Target, a DUF4258 domain-containing protein from Thermodesulfobacteriota: MDLPYEPKKLETWIQEIRLLVSLEKVSLKKHCILRMRQRRISIDEFKEAMSHAKIVEYYQDDYPLPSALILGFTALGRPLHAVAALDQNSEMLWIITLYEPTIELWDDQFKNRK

Starting antibody Fv: VH: QVQLQQSGAELMKPGASVKISCKSTGYSLDVLPLEWIKQRPGHGLEWIGEILPANLEPNYNEKFKGKATFTADTSSNTAYMQLSSLTFEDSAVYYCARITMLSLPMSLGYWGQGTSVTVSS VL: DIVMTQSPSSLSASLGGRVTITCKASQDIDDSLGWYQHRPGKGPRLLIHYDGGLPPGIPSRFSGGGSGRDYSFNISNLEPEDIATYYCLQHFDDGTFGGGTKLEIK

In silico complex, binder last:
Amino acid sequence: MDLPYEPKKLETWIQEIRLLVSLEKVSLKKHCILRMRQRRISIDEFKEAMSHAKIVEYYQDDYPLPSALILGFTALGRPLHAVAALDQNSEMLWIITLYEPTIELWDDQFKNRK
Amino acid sequence: QVQLQQSGAELMKPGASVKISCKSTGYSLDVLPLEWIKQRPGHGLEWIGEILPANLEPNYNEKFKGKATFTADTSSNTAYMQLSSLTFEDSAVYYCARITMLSLPMSLGYWGQGTSVTVSS
Amino acid sequence: DIVMTQSPSSLSASLGGRVTITCKASQDIDDSLGWYQHRPGKGPRLLIHYDGGLPPGIPSRFSGGGSGRDYSFNISNLEPEDIATYYCLQHFDDGTFGGGTKLEIK
Repeated sequence: MDLPYEPKKLETWIQEIRLLVSLEKVSLKKHCILRMRQRRISIDEFKEAMSHAKIVEYYQDDYPLPSALILGFTALGRPLHAVAALDQNSEMLWIITLYEPTIELWDDQFKNRK
Repeated sequence: QVQLQQSGAELMKPGASVKISCKSTGYSLDVLPLEWIKQRPGHGLEWIGEILPANLEPNYNEKFKGKATFTADTSSNTAYMQLSSLTFEDSAVYYCARITMLSLPMSLGYWGQGTSVTVSS
Repeated sequence: DIVMTQSPSSLSASLGGRVTITCKASQDIDDSLGWYQHRPGKGPRLLIHYDGGLPPGIPSRFSGGGSGRDYSFNISNLEPEDIATYYCLQHFDDGTFGGGTKLEIK
């Protein structure tokens, strides 16, 4: 069943994500941290990019929590993608994946796949 | 519902190369890693490695570096593993698997049906 | 490399019975361990994800627990379909499977 998402719900959702990033209420599992190092993505770059993140795709049917692909840019303009889940019960943002998208696979805004 | 469909069985000679496919159907989350697993007869399961299709970045178990090569074609939702310089030790069933979209942590919730590779003279 | 020591390597039990399988990691893996069933002629499937939770459709007679380096997996009320080999997998870093436990039901 396709469930439509509400634009206002997504606005609230992304604002909460940005708030949790600013408060450093983010959980990065060891696997994710290891891949960040391999991809040369620092914690500071993560915080810079995600403090102003926008939703690219929303995964309402994710279990145990809804998740989204979010996009942000570092201060130097480096694009970062993250798959994130918002845990409102524990007031924590979970980062499932984190990587730099490429123009070979994504459009020039990094919002749509080629 | 996500399903992983793998290519068919392969009978190969030593020294050859083989390429196994793994196609995602349903909806695809190319922003999550796809994993490859080896099951050799009389042995347990071995993790070969993973690829993140969204940036085509592979990560290999050190044991399989130089043996396995991962690629993906995101337009067809298909991942590939090539095994090179086949030996009798490469005779196994090979699985692709993917974490669930909802997994916290990285649990392998979706599995392909397996691809049997037999290396014989 | 993280080594997963799974025991026992094989076991035999009666219908309706209960079995316990353990995995010990060579280091703390922060609960990043799942349990998988591999029945003959079928692909593996996830039974227990890392914090002991059950994926949708998995019966509650399967359970798992533990922390740090020491993890356990239980099947209660054994049924004929439980004849399989069971594996733990750590994915704290690059994945490592346990050696497997072959379950037979007599």

The site combines a helical stretch bearing Lys30, His31, Arg35 and Arg39, a largely hydrophobic strand surface including Tyr59, Val83, Ile96 and Tyr99, and a loop around Tyr63. At the start, VH CDR-H1 and CDR-H2 cover the Tyr99 side, CDR-H3 meets the Tyr63 loop, and acidic residues from both chains face the helical arginines.

Antibody residues always carry VH or VL, and all others belong to the target. Numbering is sequential along each chain, not by an antibody scheme. Every structure and outcome here is a computed prediction, and none is a measurement. Each variant is compared with the parent, the best design up to that point.

## Variant 1: VH Ala54Gly

VH Ala54, in CDR-H2, rests against Tyr99 and hydrogen-bonds through its backbone to Trp106. With glycine here, predicted binding is essentially unchanged, and the parent stays. The glycine only grazes Tyr99 and Leu105, and several contacts elsewhere loosen, while VH Tyr27 picks up Tyr59 and Asp62. These gains may offset the losses.

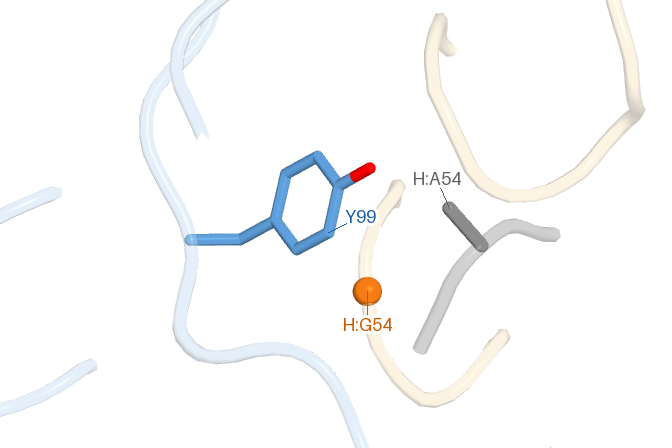
VH Ala54Gly beside Tyr99, with the old side chain in gray, the new one in orange and target residues in blue. These views use one predicted model apiece and draw its polar contacts as dashes; the text goes by what most predictions agree on, which may be fewer bonds.

## Variant 2: VH Leu102Phe

In CDR-H3, VH Leu102 lies against Asp62 and Tyr63 and shares a main-chain hydrogen bond with Tyr63. The phenylalanine variant ranks about level with the parent and is not kept. Its ring brushes Pro64, Leu65 and Ile96, while the VL Leu54 backbone now bonds to Tyr63 and VH Val31 reaches Trp106. Contacts seem to be redistributed without net benefit.

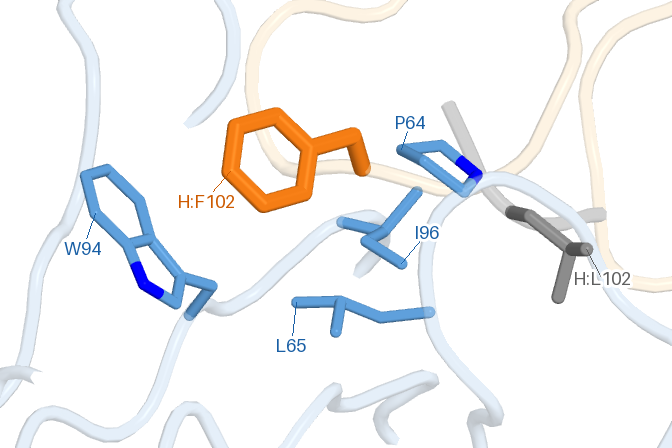
VH Leu102Phe with Pro64, Leu65, Trp94 and Ile96, the old binder superimposed on the new pose.

## Variant 3: VH Leu102Met

Flexible methionine replaces the same leucine at Asp62 and Tyr63. Predicted binding is again about the same, so leucine remains. Methionine settles on Pro64, while VH Glu50 loses its bond to His31 and VH Leu104 leaves Ile96. The position appears to accept several hydrophobic shapes.

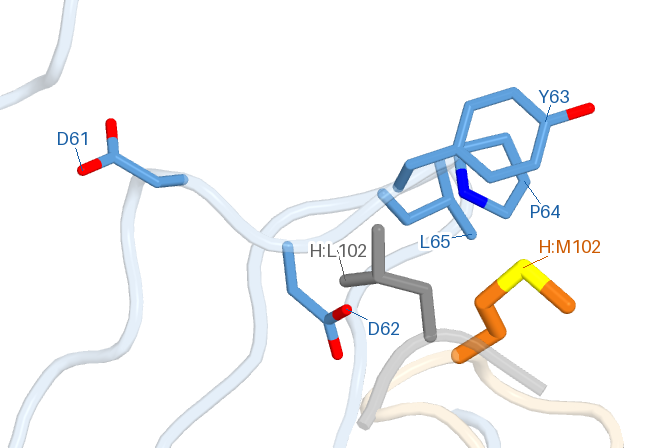
VH Leu102Met beside the target loop from Asp61 to Leu65.

## Variant 4: VH Glu50Phe

VH Glu50, in CDR-H2, forms a salt bridge with Arg35 and a hydrogen bond with His31. This substitution reduces predicted binding and is dropped. Phenylalanine does lie against Arg35, but that arginine also loses its contact with VH Asn59 and its salt bridge with VL Asp94. An aromatic ring is probably a poor replacement for the carboxylate in this charged cluster.

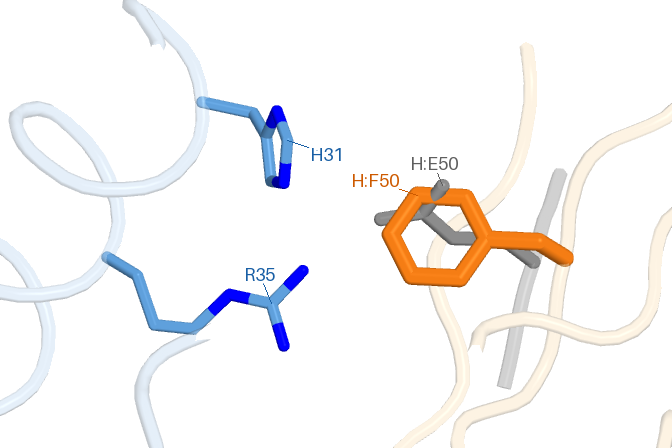
VH Glu50Phe with His31 and Arg35.

## Variant 5: VH Leu56Gly

The side chain of VH Leu56, in CDR-H2, touches Leu105. Removing it improves predicted binding, and this variant becomes the parent. Glycine keeps only a faint contact with Leu105, and VH Leu104 leaves Ile96. The contacts do not explain the gain, though glycine may let the CDR-H2 turn adopt a more comfortable conformation.

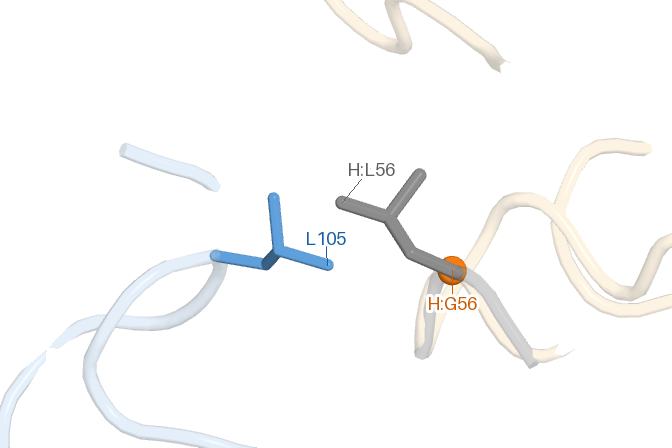
VH Leu56Gly next to Leu105.

## Variant 6: VL Asp93Tyr

VL Asp93, in CDR-L3, makes only glancing contact with His31 and Leu34. The tyrosine variant ranks lower and is set aside. Tyrosine lies along Leu34 and Gln38, with a backbone hydrogen bond to Arg35, but VH Val31 loses its backbone bond to Thr97 and VH Asn59 leaves Arg35. The added bulk may disturb the wider fit, and removing an acid near a basic helix could also cost something.

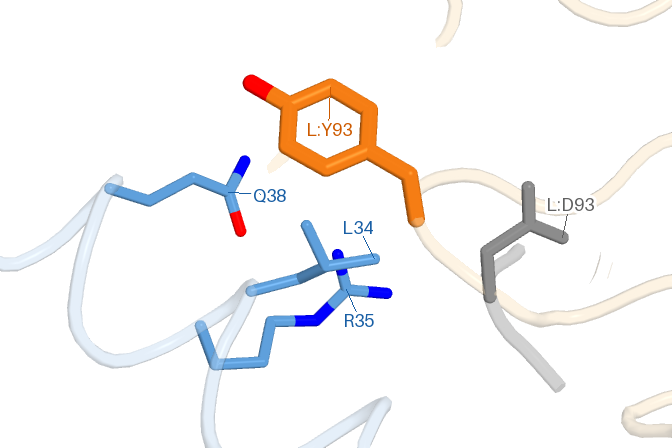
VL Asp93Tyr with Leu34, Arg35 and Gln38.

## Variant 7: VH Pro33Glu

VH Pro33, in CDR-H1, sits lightly against Thr97. With glutamate in its place, predicted binding is reduced, and proline stays. The new acid forms salt bridges with Arg35 and Arg39, but the pose shifts. VL Asp30 gains Lys30, while VH Val31 loses Tyr59 and its bond to Thr97, and VH Asn59 leaves Arg35. The charge pairs apparently fail to repay the disturbance to CDR-H1, which proline may help to shape.

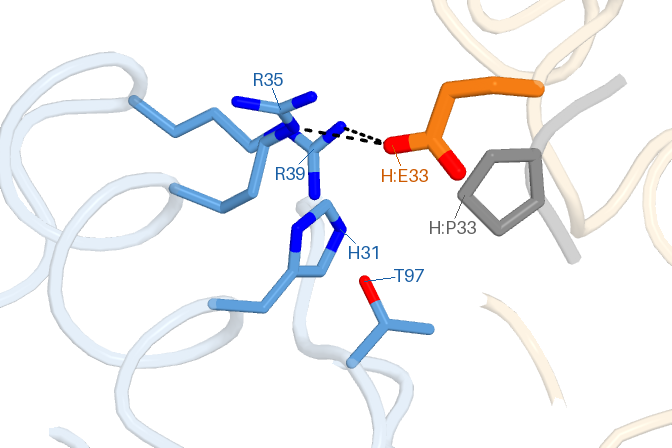
VH Pro33Glu among His31, Arg35, Arg39 and Thr97.

## Variant 8: VL His49Met

The framework residue VL His49 hydrogen-bonds to Tyr63. Methionine leaves the ranking much as it was, so the parent is retained. Nonpolar contact with Tyr63 replaces the hydrogen bond, and VH Tyr27 gains Tyr59. Tyrosine offers both a hydroxyl and a ring, which may be why either partner serves.

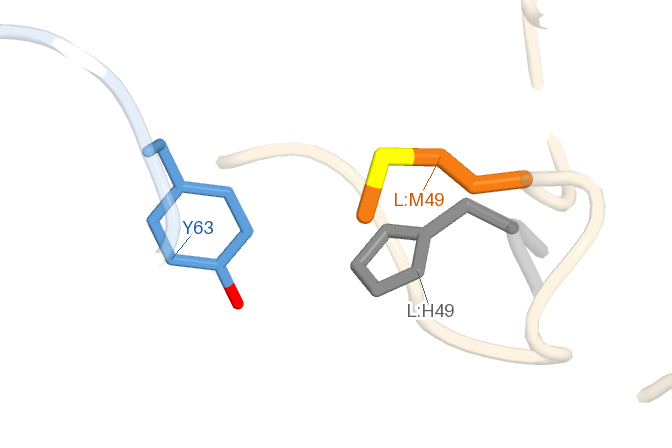
VL His49Met against Tyr63.

## Variant 9: VH Leu52Ile and VL Asp30Phe

VH Leu52, in CDR-H2, contacts Tyr99, and VL Asp30, in CDR-L1, forms a salt bridge with Lys29. With both replaced, the variant ranks far lower and is discarded. The antibody can no longer be placed reliably on the target. Branching closer to the backbone beside Tyr99 or losing the charge pair could be responsible, and their effects cannot be separated.

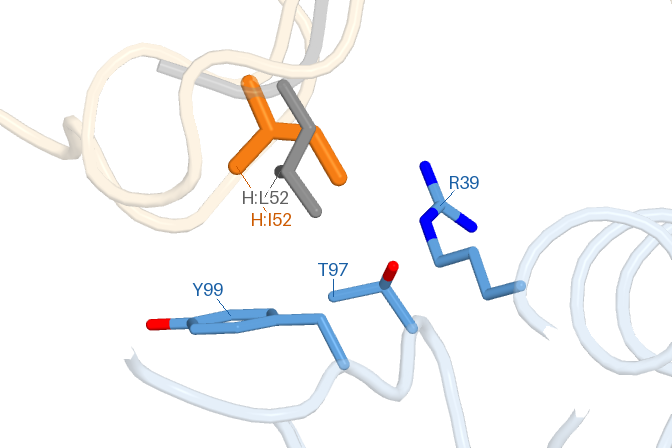
VH Leu52Ile with Arg39, Thr97 and Tyr99.

## Variant 10: VH Leu52Phe

Here VH Leu52, the neighbor of Tyr99, changes alone to phenylalanine. Predicted binding is greatly reduced, and leucine is kept. There is no dependable pose from which to read contacts. A plausible explanation is that the space beside Tyr99 suits leucine's shape and cannot take a rigid ring.

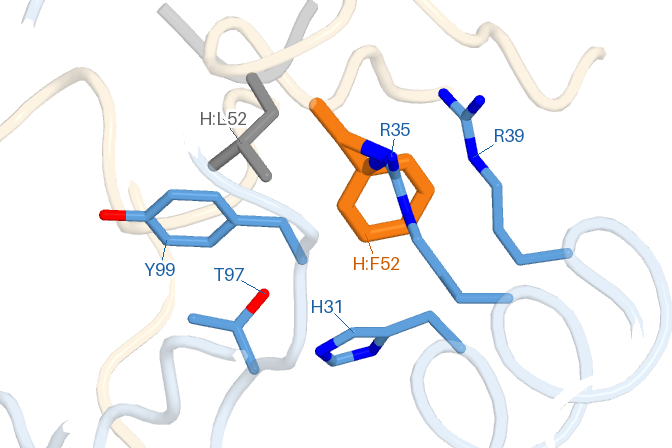
VH Leu52Phe with His31, Arg35, Arg39, Thr97 and Tyr99.

## Variant 11: VH Ser28Tyr and VH Asn55Ile

VH Ser28, in CDR-H1, has no consistent target contact, while VH Asn55, in CDR-H2, touches Tyr99. The pair ranks higher, and both substitutions join VH Gly56 in the new parent.

Isoleucine contacts Arg39 as well as Tyr99, and the new tyrosine skims Glu57, Tyr59 and Arg113. Elsewhere, VH Leu32 gains Val83, VH Thr74 gains Leu105 and VL Pro55 gains Tyr63. VH Asp30 loosens from Arg113, VH Val31 leaves Tyr59, and VH Ala54 loses its bond to Trp106. A hydrophobic side chain could well suit the space between the tyrosine ring and the arginine's aliphatic stem, but neither substitution can be credited alone.

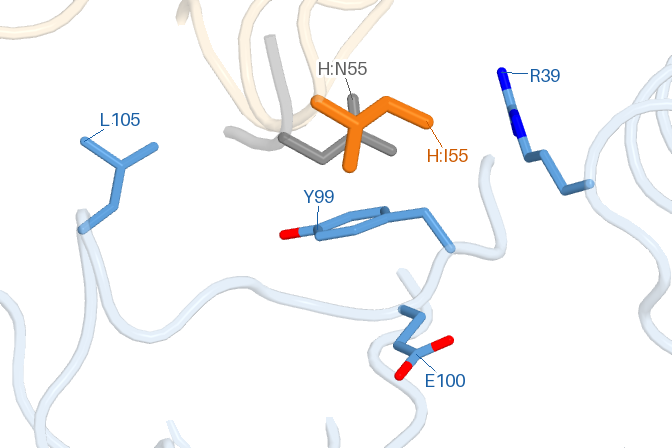
VH Asn55Ile with Arg39, Tyr99, Glu100 and Leu105.

## Variant 12: VH Ala54Gly

This substitution returns in the current parent, where VH Ala54 still rests on Tyr99. This time the variant ranks far lower and is not carried forward. Glycine leaves Tyr99 and only grazes Thr102 and Leu105, and the contacts of VH Leu32 with Val83 and VL Pro55 with Tyr63 disappear. The same change was neutral in variant 1, so context matters. With VH Gly56 present, another glycine may leave the turn too flexible.

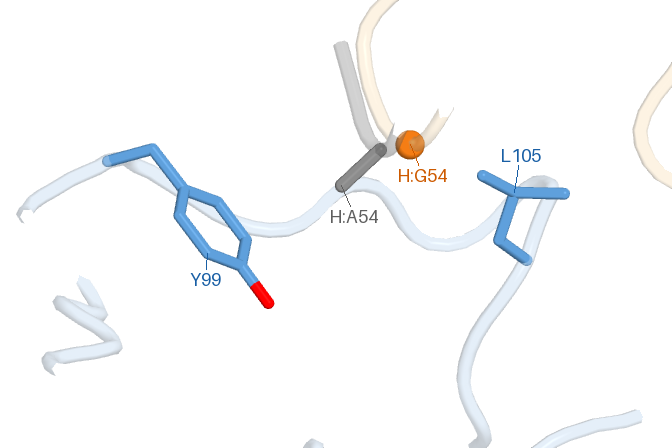
VH Ala54Gly with Tyr99 and Leu105.

## Variant 13: VH Ile55Phe

VH Ile55 lies against both Arg39 and Tyr99. Enlarging it to phenylalanine sharply reduces predicted binding, so isoleucine stays. The complex has no trustworthy arrangement. Since asparagine and isoleucine both fit here, the ring is probably too bulky.

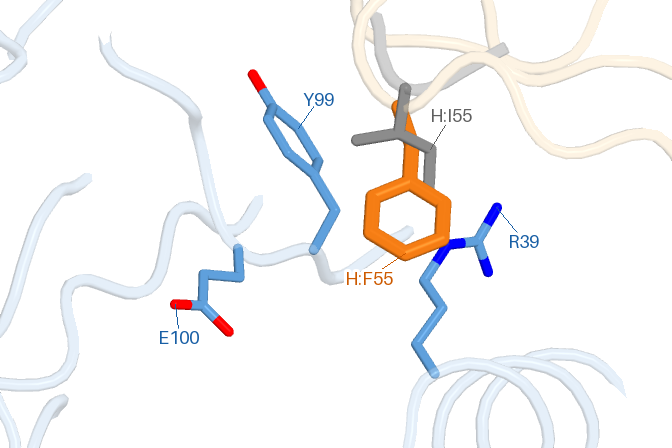
VH Ile55Phe with Arg39, Tyr99 and Glu100.

## Variant 14: VH Ala54Tyr

Tyrosine replaces the methyl side chain that VH Ala54 sets against Tyr99. The result ranks far below the parent, which is retained. No well-defined pose emerges. The turn likely sits too close to the target to admit a large side chain.

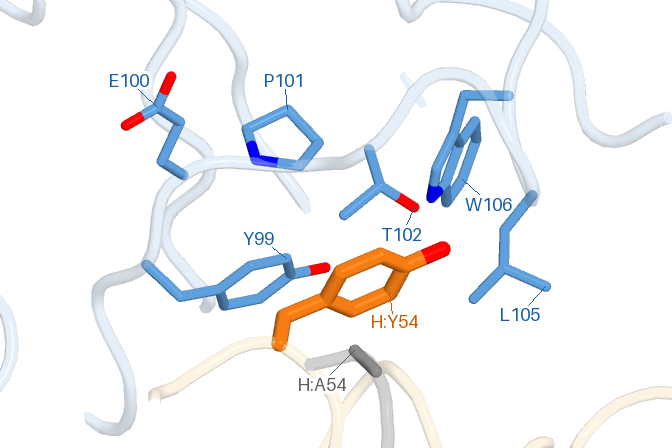
VH Ala54Tyr superimposed on the earlier design's pose, with Tyr99, Glu100, Pro101, Thr102, Leu105 and Trp106.

## Variant 15: VH Ile55Ala and VH Leu104Phe

In the parent, VH Ile55 spans Arg39 and Tyr99, whereas VH Leu104, in CDR-H3, has no persistent target contact. Together these substitutions reduce predicted binding, and neither is kept. Alanine holds Tyr99 but loses Arg39, and phenylalanine reaches Lys29 and Trp94. VH Val31 regains Tyr59, and VL His49 bonds to Tyr63. The lost Arg39 contact may outweigh these gains, although the phenylalanine could itself be unfavorable.

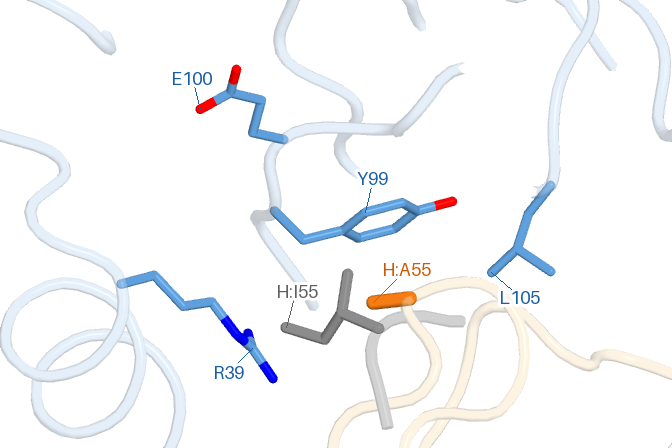
VH Ile55Ala with Arg39, Tyr99, Glu100 and Leu105.

## Variant 16: VH Ala54Pro

VH Ala54, against Tyr99, now becomes proline. Predicted binding falls steeply, and alanine remains. The antibody's placement is too uncertain to assign contacts. Proline restricts the backbone and removes its amide hydrogen, either of which might distort the turn.

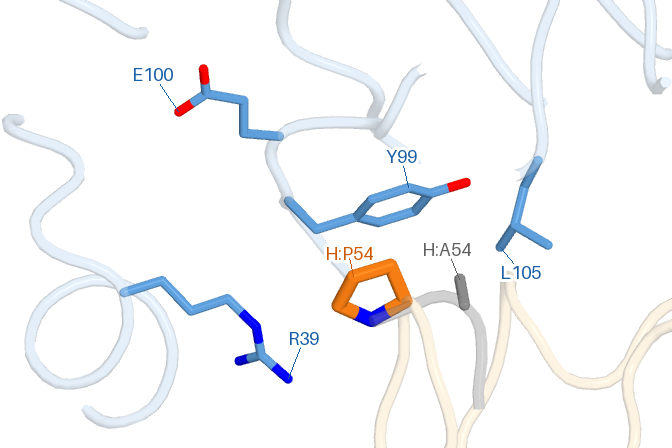
VH Ala54Pro with Arg39, Tyr99, Glu100 and Leu105.

## Variant 17: VL Phe92Leu

VL Phe92, in CDR-L3, lies against Lys30 and shares a main-chain hydrogen bond with His31. The leucine variant ranks higher and is carried forward. It keeps the Lys30 contact and a backbone bond to His31. VH Tyr27 and VH Val31 gain Tyr59, and VH Glu57 bonds to Gln38. Meanwhile VH Glu50 loses His31, and VH Asn59 and VL Asp94 release Arg35. The smaller side chain may let the whole Fv settle better while still covering the lysine's stem.

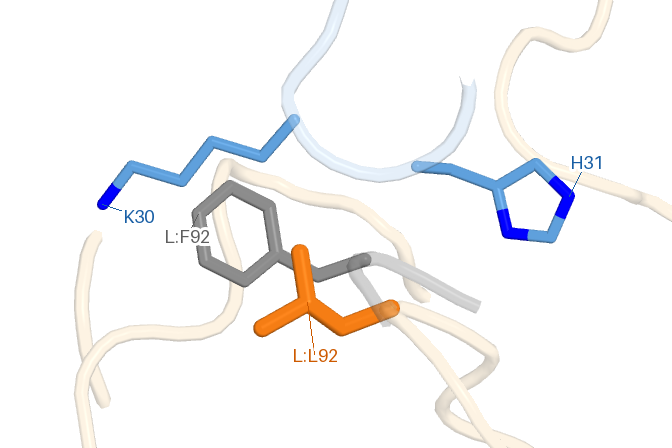
VL Phe92Leu with Lys30 and His31.

## The final design

The best design overall is variant 17: VH: QVQLQQSGAELMKPGASVKISCKSTGYYLDVLPLEWIKQRPGHGLEWIGEILPAIGEPNYNEKFKGKATFTADTSSNTAYMQLSSLTFEDSAVYYCARITMLSLPMSLGYWGQGTSVTVSS VL: DIVMTQSPSSLSASLGGRVTITCKASQDIDDSLGWYQHRPGKGPRLLIHYDGGLPPGIPSRFSGGGSGRDYSFNISNLEPEDIATYYCLQHLDDGTFGGGTKLEIK

It carries VH Ser28Tyr, VH Asn55Ile, VH Leu56Gly and VL Phe92Leu. It ranks far higher than the start, with moderate confidence in the predicted interface.

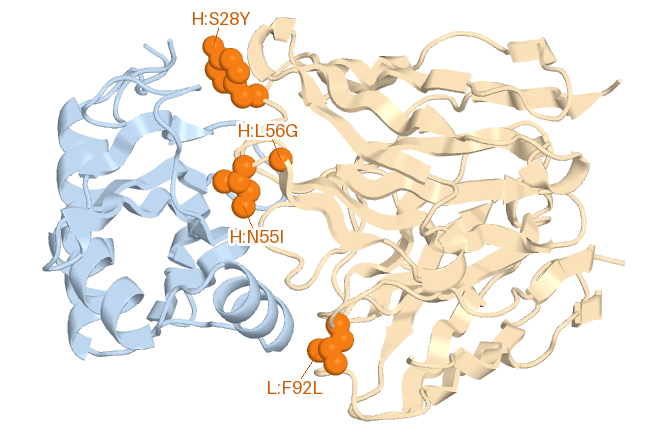
The final complex, with the target in pale blue, the binder in pale orange and side chains that differ from the start as orange spheres.

## What the target wants

The predictions favor a close, nonaromatic fit around Tyr99, with VH Leu52, VH Ala54 and VH Ile55 against it and VH Gly56 alongside. Nearby, VH Val31 covers Tyr59, Leu69, Val83 and Tyr99 and bonds through its backbone to Thr97. This valine is never varied, but both variants that lose that bond rank lower.

On the helical side, they favor keeping the acids already in place. In the final model VH Glu50 and VL Asp93 pair with Arg35, VH Glu57 with Arg39, and VL Asp30 with Lys29. Against Lys30, VL Leu92 is preferred to phenylalanine. The Tyr63 loop, held by CDR-H3 and VL, seems more forgiving, accepting leucine, methionine or phenylalanine at VH 102 and histidine or methionine at VL 49.

The predictions argue against the aromatic residues tried at VH 50, 52, 54 and 55 and VL 93. They also disfavor proline at VH 54, glycine there once the turn has been remodeled, and glutamate in place of VH Pro33. New contacts seem to help only when the rest of the interface stays well seated.